Researcher: The surface this antibody Fv covers is a short loop and the neighbouring helices of the Trp operon repressor homolog from Aliivibrio salmonicida.

The target sequence is: MSGSAKYSDWSQVMALIANAAEQNKHQSLLTMLMTPDEREALMARVNICHELLQGDLSQRQISQLLGVGVATITRGSNELKSHTDDEKAWLMEVLEVSAKSDQGARKE

The starting design is: VH: QVQLVQSGAEVKKPGSSVKVSCKASGYTFDDNAISWVRQAPGQGLEWMGRINQNIDFSNYAQKFQGRVTITADKSTSTAYMELSSLRSEDTAVYYCARPDYDENLGNGFAYWGQGTTVTVSS VL: QSVLTQPPSASGTPGQRVTISCSGSSSIIGRNDINWYQQLPGTAPKLLIYDDSKRPRGVPDRFSGSKSGTSASLAISGLQSEDEADYYCAAKIRPKAETVFGGGIKLTVL

In silico complex, binder last:
């Protein structure tokens, strides 16, 4: 981002999202700002992180489950490694609480 | 083929620390989480925590939070459990264990180490 | 108090069917896969049942698992003397991915 851009720090984008969430408008904001491809990529990343944090499947098995390339899963794994155990635990709990899948019916 | 081989028995004094190793073979170490489970004499099984080495993520049972550290060394395919500030009630057999992800046997611990006896006495 | 509760002991005679219980809340029993372990004296536990009712390769079909409501059960038909062991139920609990074991039940074959 250049020095002339109004939004040049990641923290400014986070503040924008926080303001929208406070107004219950975060869905509208992200839908307006992200293309369909970017939204699909984010959904894929969420599912990859969920499976990686659970630790129940290998990367190959996650690839088969989600229909994504192993390289994409490895990039997700490398990103998670850069965070603390407390941050990973928080994300695992949030994603697990939000997950709607029936484990028994969807395991194979 | 999958084997989990643990380090030998330890005798420790109260207030010290113990570090037990669990060397894995017969599978891709990075793809599988390893848990640590202990059993005091005449008592039941007690899960202590796990390491998810794929993403370098350790989580622990609340009872052990602050006293246990679980780590892994990928270059030697070895997991470690270190328990600090030992007390006599920490006298137990300590096991490493993991699920069988390759045969899709769910999250049950299909493979166990042979156990490591840790005795804490004054 | 254990999240999963088992009676401390059970007994049976050779050839009989015995049922070993594991109790918990409906959110624990209903939301999590229940695993069962057999532990012979002086040995590491052995996975006996996974995903509530499935058997690993090499576990005889006279061992069966089920669950309903607030209870999980392990049934052993055609009881044999070598079935004398401690039996544990366990679950990986949402959302923190922590494993809990029941207190264990000592099965005696008379």

Modeller: That surface mixes leucines and a methionine with polar and charged side chains. All structures and binding outcomes here are computed, not measured. HC and LC mark the binder's heavy and light chains, each numbered sequentially. The baseline is the best design so far.

Researcher: Does HC N54→V, in CDR-H2, hurt binding?

Modeller: No, it is predicted to help slightly, and it enters the baseline. Asparagine hydrogen-bonds to target Q59 and, through its backbone, target S77. Valine keeps only the packing against target Q59, which suggests those bonds are dispensable.

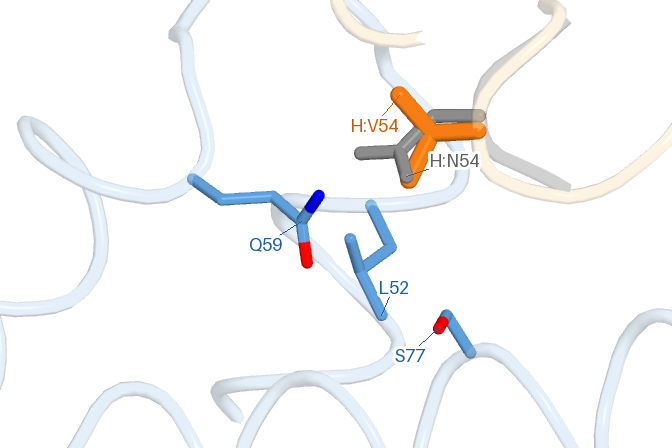
HC N54→V, with the old side chain gray, the new one orange, and target L52, Q59 and S77 blue. Here and below, any dashes link polar atoms that lie close in one sampled model; the description keeps to bonds found in a majority of the models.

Researcher: Should HC S58→T, in the same loop, be considered a gain-of-binding variant?

Modeller: No, the predicted effect is neutral, so the baseline stays. Both residues bond to target D85 through their backbone, probably leaving the extra methyl little to do.

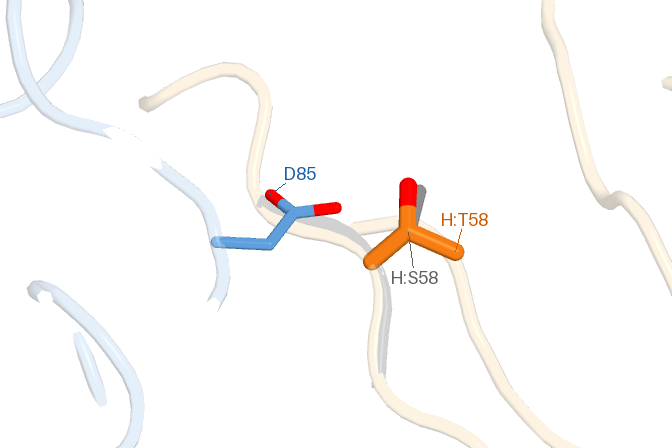
HC S58→T beside target D85.

Researcher: Might the nearby HC I55→M variant be expected to bind more poorly?

Modeller: Yes, far poorer binding is expected, and isoleucine stays. It nestles against target L52, L53, S77 and L80. Methionine loses target L53, and HC V54 and S58 lose contacts too. This largely hydrophobic patch seems to prefer the compact, branched shape.

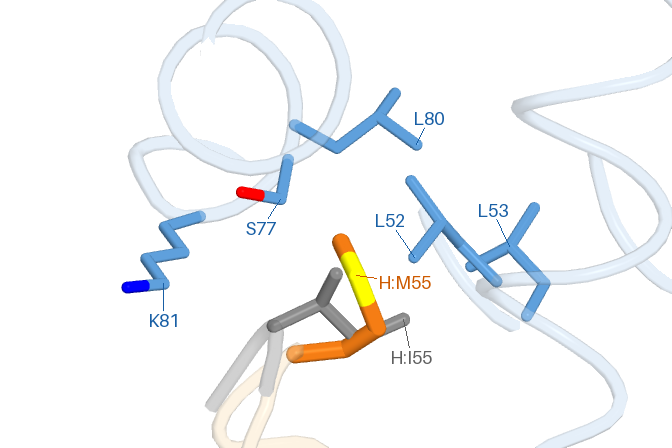
HC I55→M with target L52, L53, S77, L80 and K81.

Researcher: How does HC N104→L, in CDR-H3, alter the interaction?

Modeller: It leaves the modelled strength about the same and is not kept. Asparagine has no stable partner, while leucine's backbone bonds to target Q61. Other contacts form, but HC V54 leaves target Q59, so the changes may cancel.

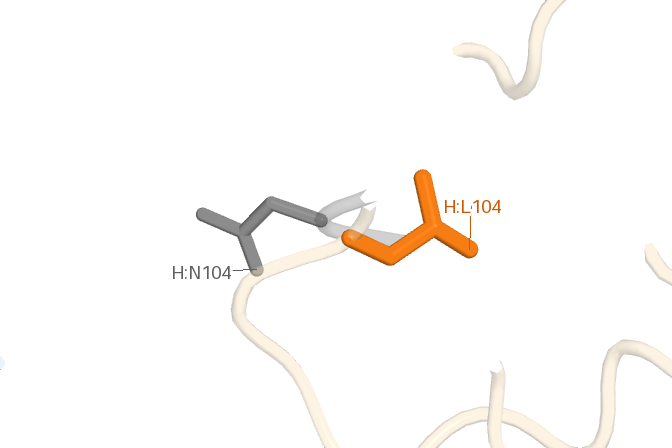
HC N104→L, with no target residue near enough to draw.

Researcher: If the baseline acquires HC N52→M in CDR-H2, which way does binding move?

Modeller: Probably nowhere; the prediction is flat and asparagine remains. Its hydrogen bond to the backbone of target L52 gives way to methionine packing against target L53 and G55, apparently an even trade.

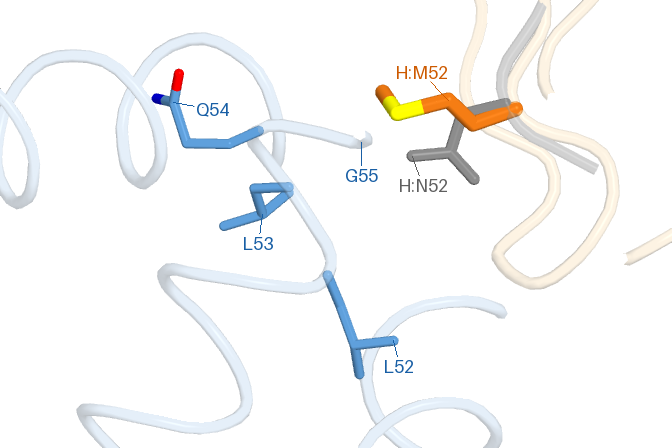
HC N52→M with target L52, L53, Q54 and G55.

Researcher: Does LC K92→E, in CDR-L3, weaken or strengthen the association?

Modeller: It weakens the predicted association, so lysine stays. Lysine forms a salt bridge with target D56 and bonds to the backbone of target Q54. Glutamate loses both and sets its negative charge beside that aspartate, which likely repels it.

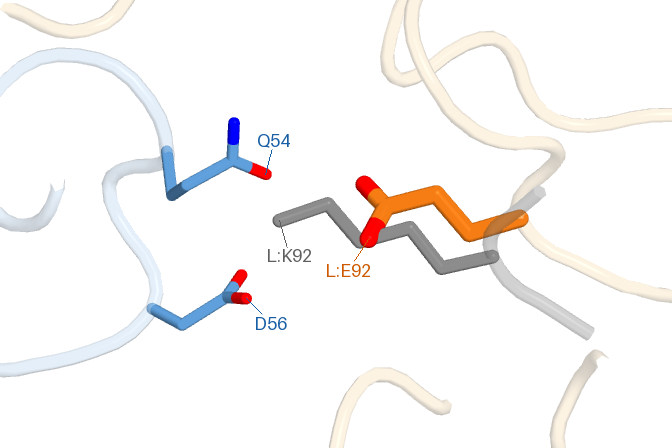
LC K92→E with target Q54 and D56.

Researcher: Does HC A33→V/Q53→L/S58→T, spanning CDR-H1 and CDR-H2, hurt binding?

Modeller: No, it is predicted to help, and all three mutations join the baseline. HC V33 rests against target G55, which alanine only grazes. HC L53 brushes target K81, whereas glutamine has no lasting contact, and HC T58 keeps the backbone bond to target D85. The threonine is neutral alone, but no single mutation can be credited.

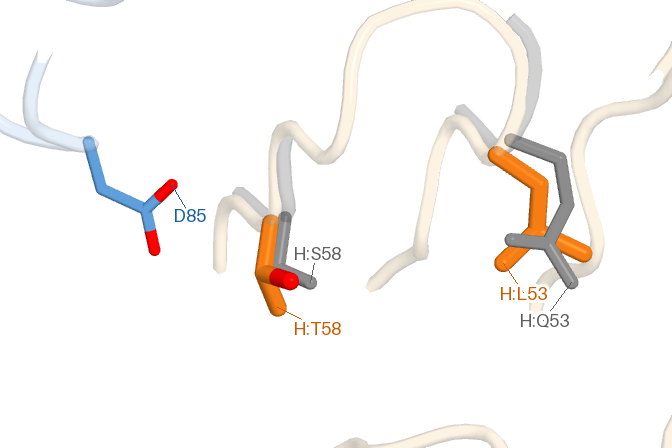
HC Q53→L/S58→T with target D85.

Researcher: Does HC F57→D, in CDR-H2, count as a gain-of-binding variant?

Modeller: No, predicted binding falls sharply, and it is discarded. Phenylalanine lies across target L53, D85, K88, A89 and M92. Aspartate retains only the packing with target K88 and sits near the like-charged target D85. Lost hydrophobic cover and repulsion probably both matter.

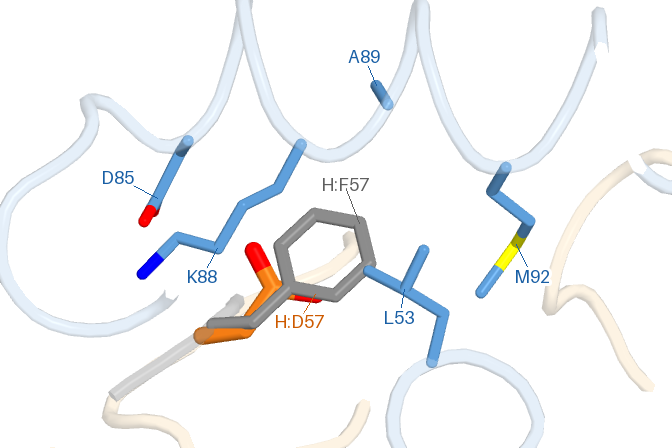
HC F57→D with target L53, D85, K88, A89 and M92.

Researcher: Might HC F57→Y be expected to bind more poorly?

Modeller: Yes, slightly poorer binding is expected, so phenylalanine stays. Tyrosine preserves most of the ring's contacts but misses target L53, and HC T58 loses its bond to target D85. The added hydroxyl may shift the ring.

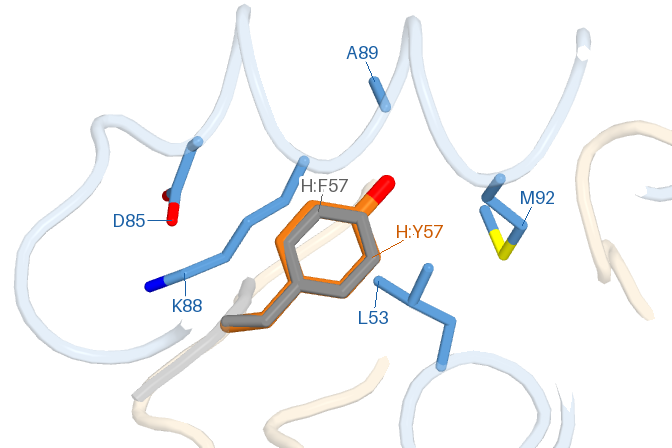
HC F57→Y with target L53, D85, K88, A89 and M92.

Researcher: How does HC F57→Y combined with LC R94→Y/P95→W, in CDR-L3, alter the interaction?

Modeller: Predicted binding is essentially unaltered, and the baseline holds. HC Y57 lacks phenylalanine's contacts with target L53 and M92. LC Y94 gives up arginine's salt bridge to target E96 and gains a backbone bond to target Q54. LC W95 keeps proline's contact with target E96 but loses target E93. Together, the LC mutations may offset the small cost of HC Y57.

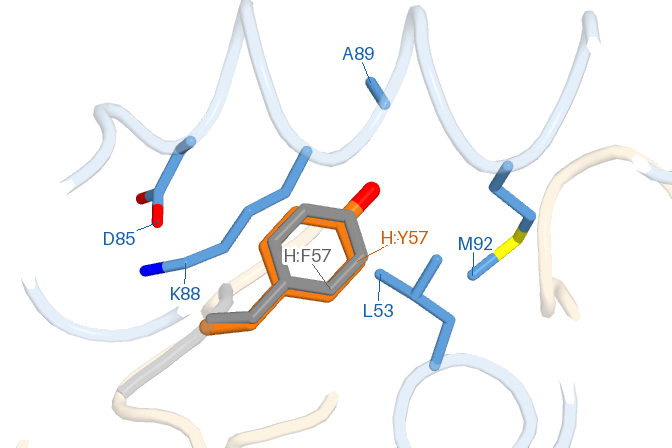
HC F57→Y in the combined variant, with target L53, D85, K88, A89 and M92.

Researcher: Suppose the baseline acquires HC D56→W in CDR-H2 and LC N32→Y/D33→E in CDR-L1. Where does binding move?

Modeller: It is predicted to stay flat, so none is kept. Tryptophan, like aspartate, touches target K81 and makes a backbone bond to target K88. Both original LC residues only skim target K107; LC Y32 instead bonds to target K100, while LC E33 finds no regular partner. CDR-L3 loses packing with target E93, perhaps balancing the gains.

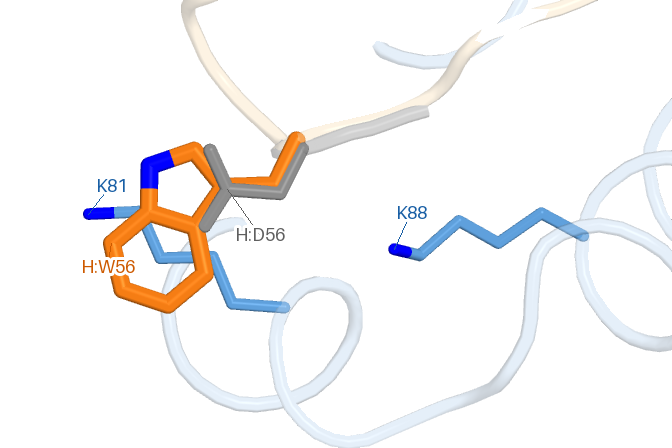
HC D56→W with target K81 and K88.

Researcher: Does LC R31→S, in CDR-L1, weaken or strengthen the association?

Modeller: Neither, by prediction, and the baseline is unchanged. Arginine scarcely reaches target K107 and serine makes no persistent contact, so there seems little to lose.

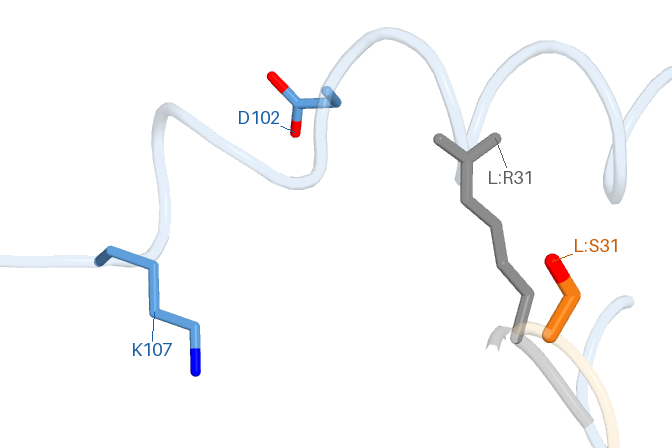
LC R31→S with target D102 and K107.

Researcher: Does LC P95→A, in CDR-L3, hurt binding?

Modeller: No, it improves predicted binding and joins the baseline. Proline contacts target E93 and E96, alanine only the latter. However, neighbouring LC R94 gains a salt bridge with target D56, plus packing and a backbone bond with target Q54. A small residue free of proline's ring may let the loop settle more favorably.

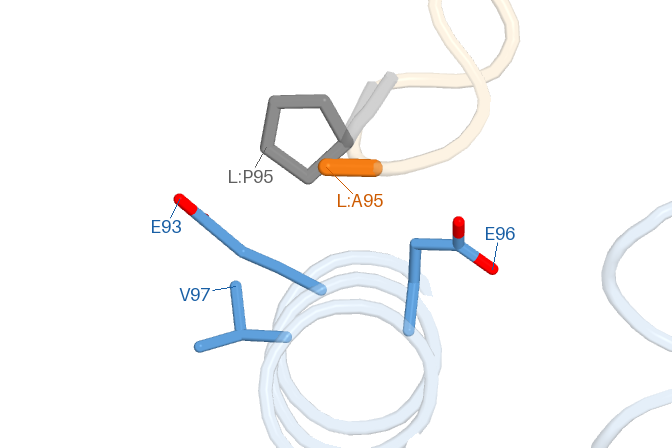
LC P95→A with target E93, E96 and V97.

Researcher: Should HC N107→S, in CDR-H3, be considered a gain-of-binding variant?

Modeller: No, the computed effect is neutral, and asparagine stays. Either residue only grazes target D56, which suggests a peripheral position.

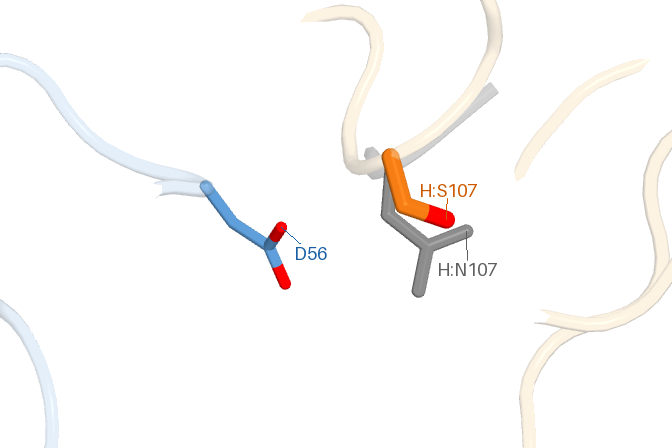
HC N107→S beside target D56.

Researcher: Might HC N107→D be expected to bind more poorly?

Modeller: No, similar binding is expected, and the baseline stands. A glancing contact becomes a pairing of like charges with target D56. The contacts do not explain why that is tolerated.

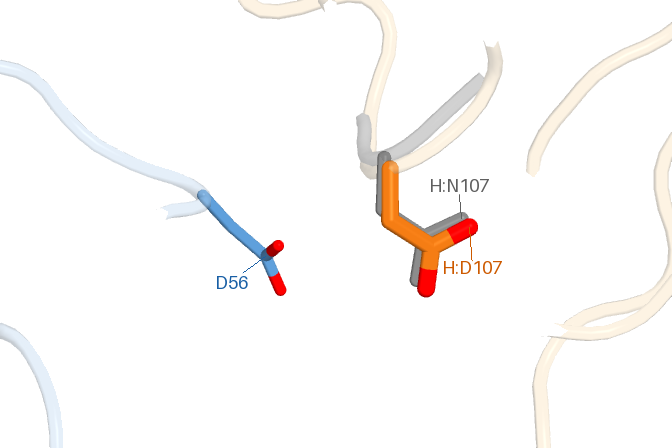
HC N107→D beside target D56.

Researcher: How does HC Y101→T, also in CDR-H3, alter the interaction?

Modeller: The modelled strength is about the same, so tyrosine remains. Threonine drops the bond to the backbone of target G55 and the packing with target D56. It still lies against target L57 and S58 and keeps the backbone bond to target Q61, so the ring appears dispensable.

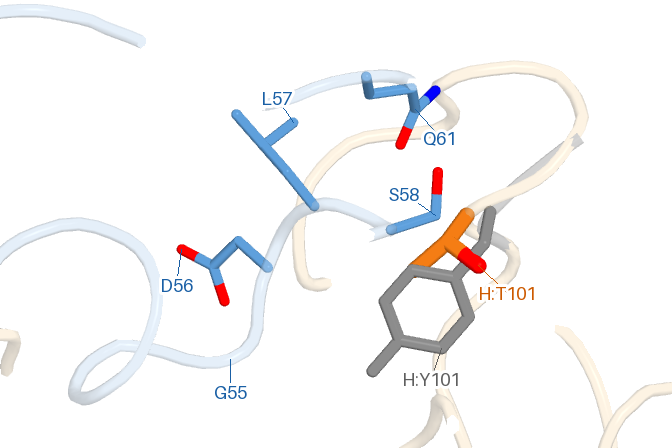
HC Y101→T with target G55, D56, L57, S58 and Q61.

Researcher: Which design is best overall?

Modeller: The one carrying HC A33→V/Q53→L/N54→V/S58→T and LC P95→A. It is predicted to bind far better than the start, with a confidently modelled interface.

Its sequence is: VH: QVQLVQSGAEVKKPGSSVKVSCKASGYTFDDNVISWVRQAPGQGLEWMGRINLVIDFTNYAQKFQGRVTITADKSTSTAYMELSSLRSEDTAVYYCARPDYDENLGNGFAYWGQGTTVTVSS VL: QSVLTQPPSASGTPGQRVTISCSGSSSIIGRNDINWYQQLPGTAPKLLIYDDSKRPRGVPDRFSGSKSGTSASLAISGLQSEDEADYYCAAKIRAKAETVFGGGIKLTVL

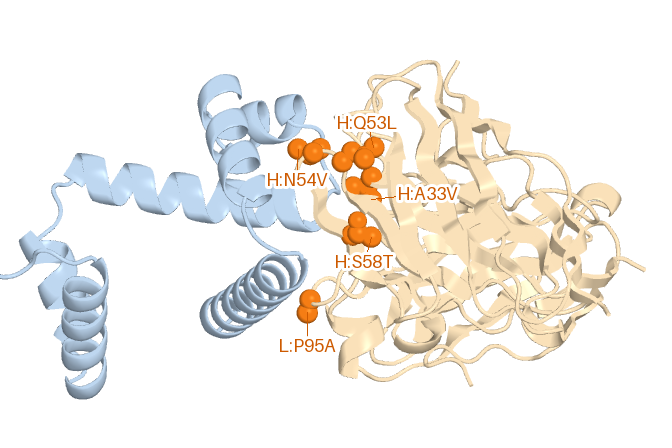
The whole final complex, with the target pale blue, the binder pale orange and side chains that differ from the start as orange spheres.

Researcher: What does this target want from a binder?

Modeller: The predictions favor well-fitted hydrophobic side chains around target L53: branched isoleucine at HC 55 and phenylalanine at HC 57. They also favor positive charge near target D56, supplied by LC K92 and, with alanine at LC 95, by LC R94, which pairs with target E96 as well. Valine is slightly preferred at HC 54, and HC V33, L53 and T58 are favored as a group.

The changes to avoid are methionine at HC 55, aspartate at HC 57, glutamate at LC 92 and, more mildly, tyrosine alone at HC 57. The mutations tried in CDR-H3 and CDR-L1 leave predicted binding much the same, even when they add contacts, so the priority is to preserve the hydrophobic fit of CDR-H2 and the charge pairing of CDR-L3.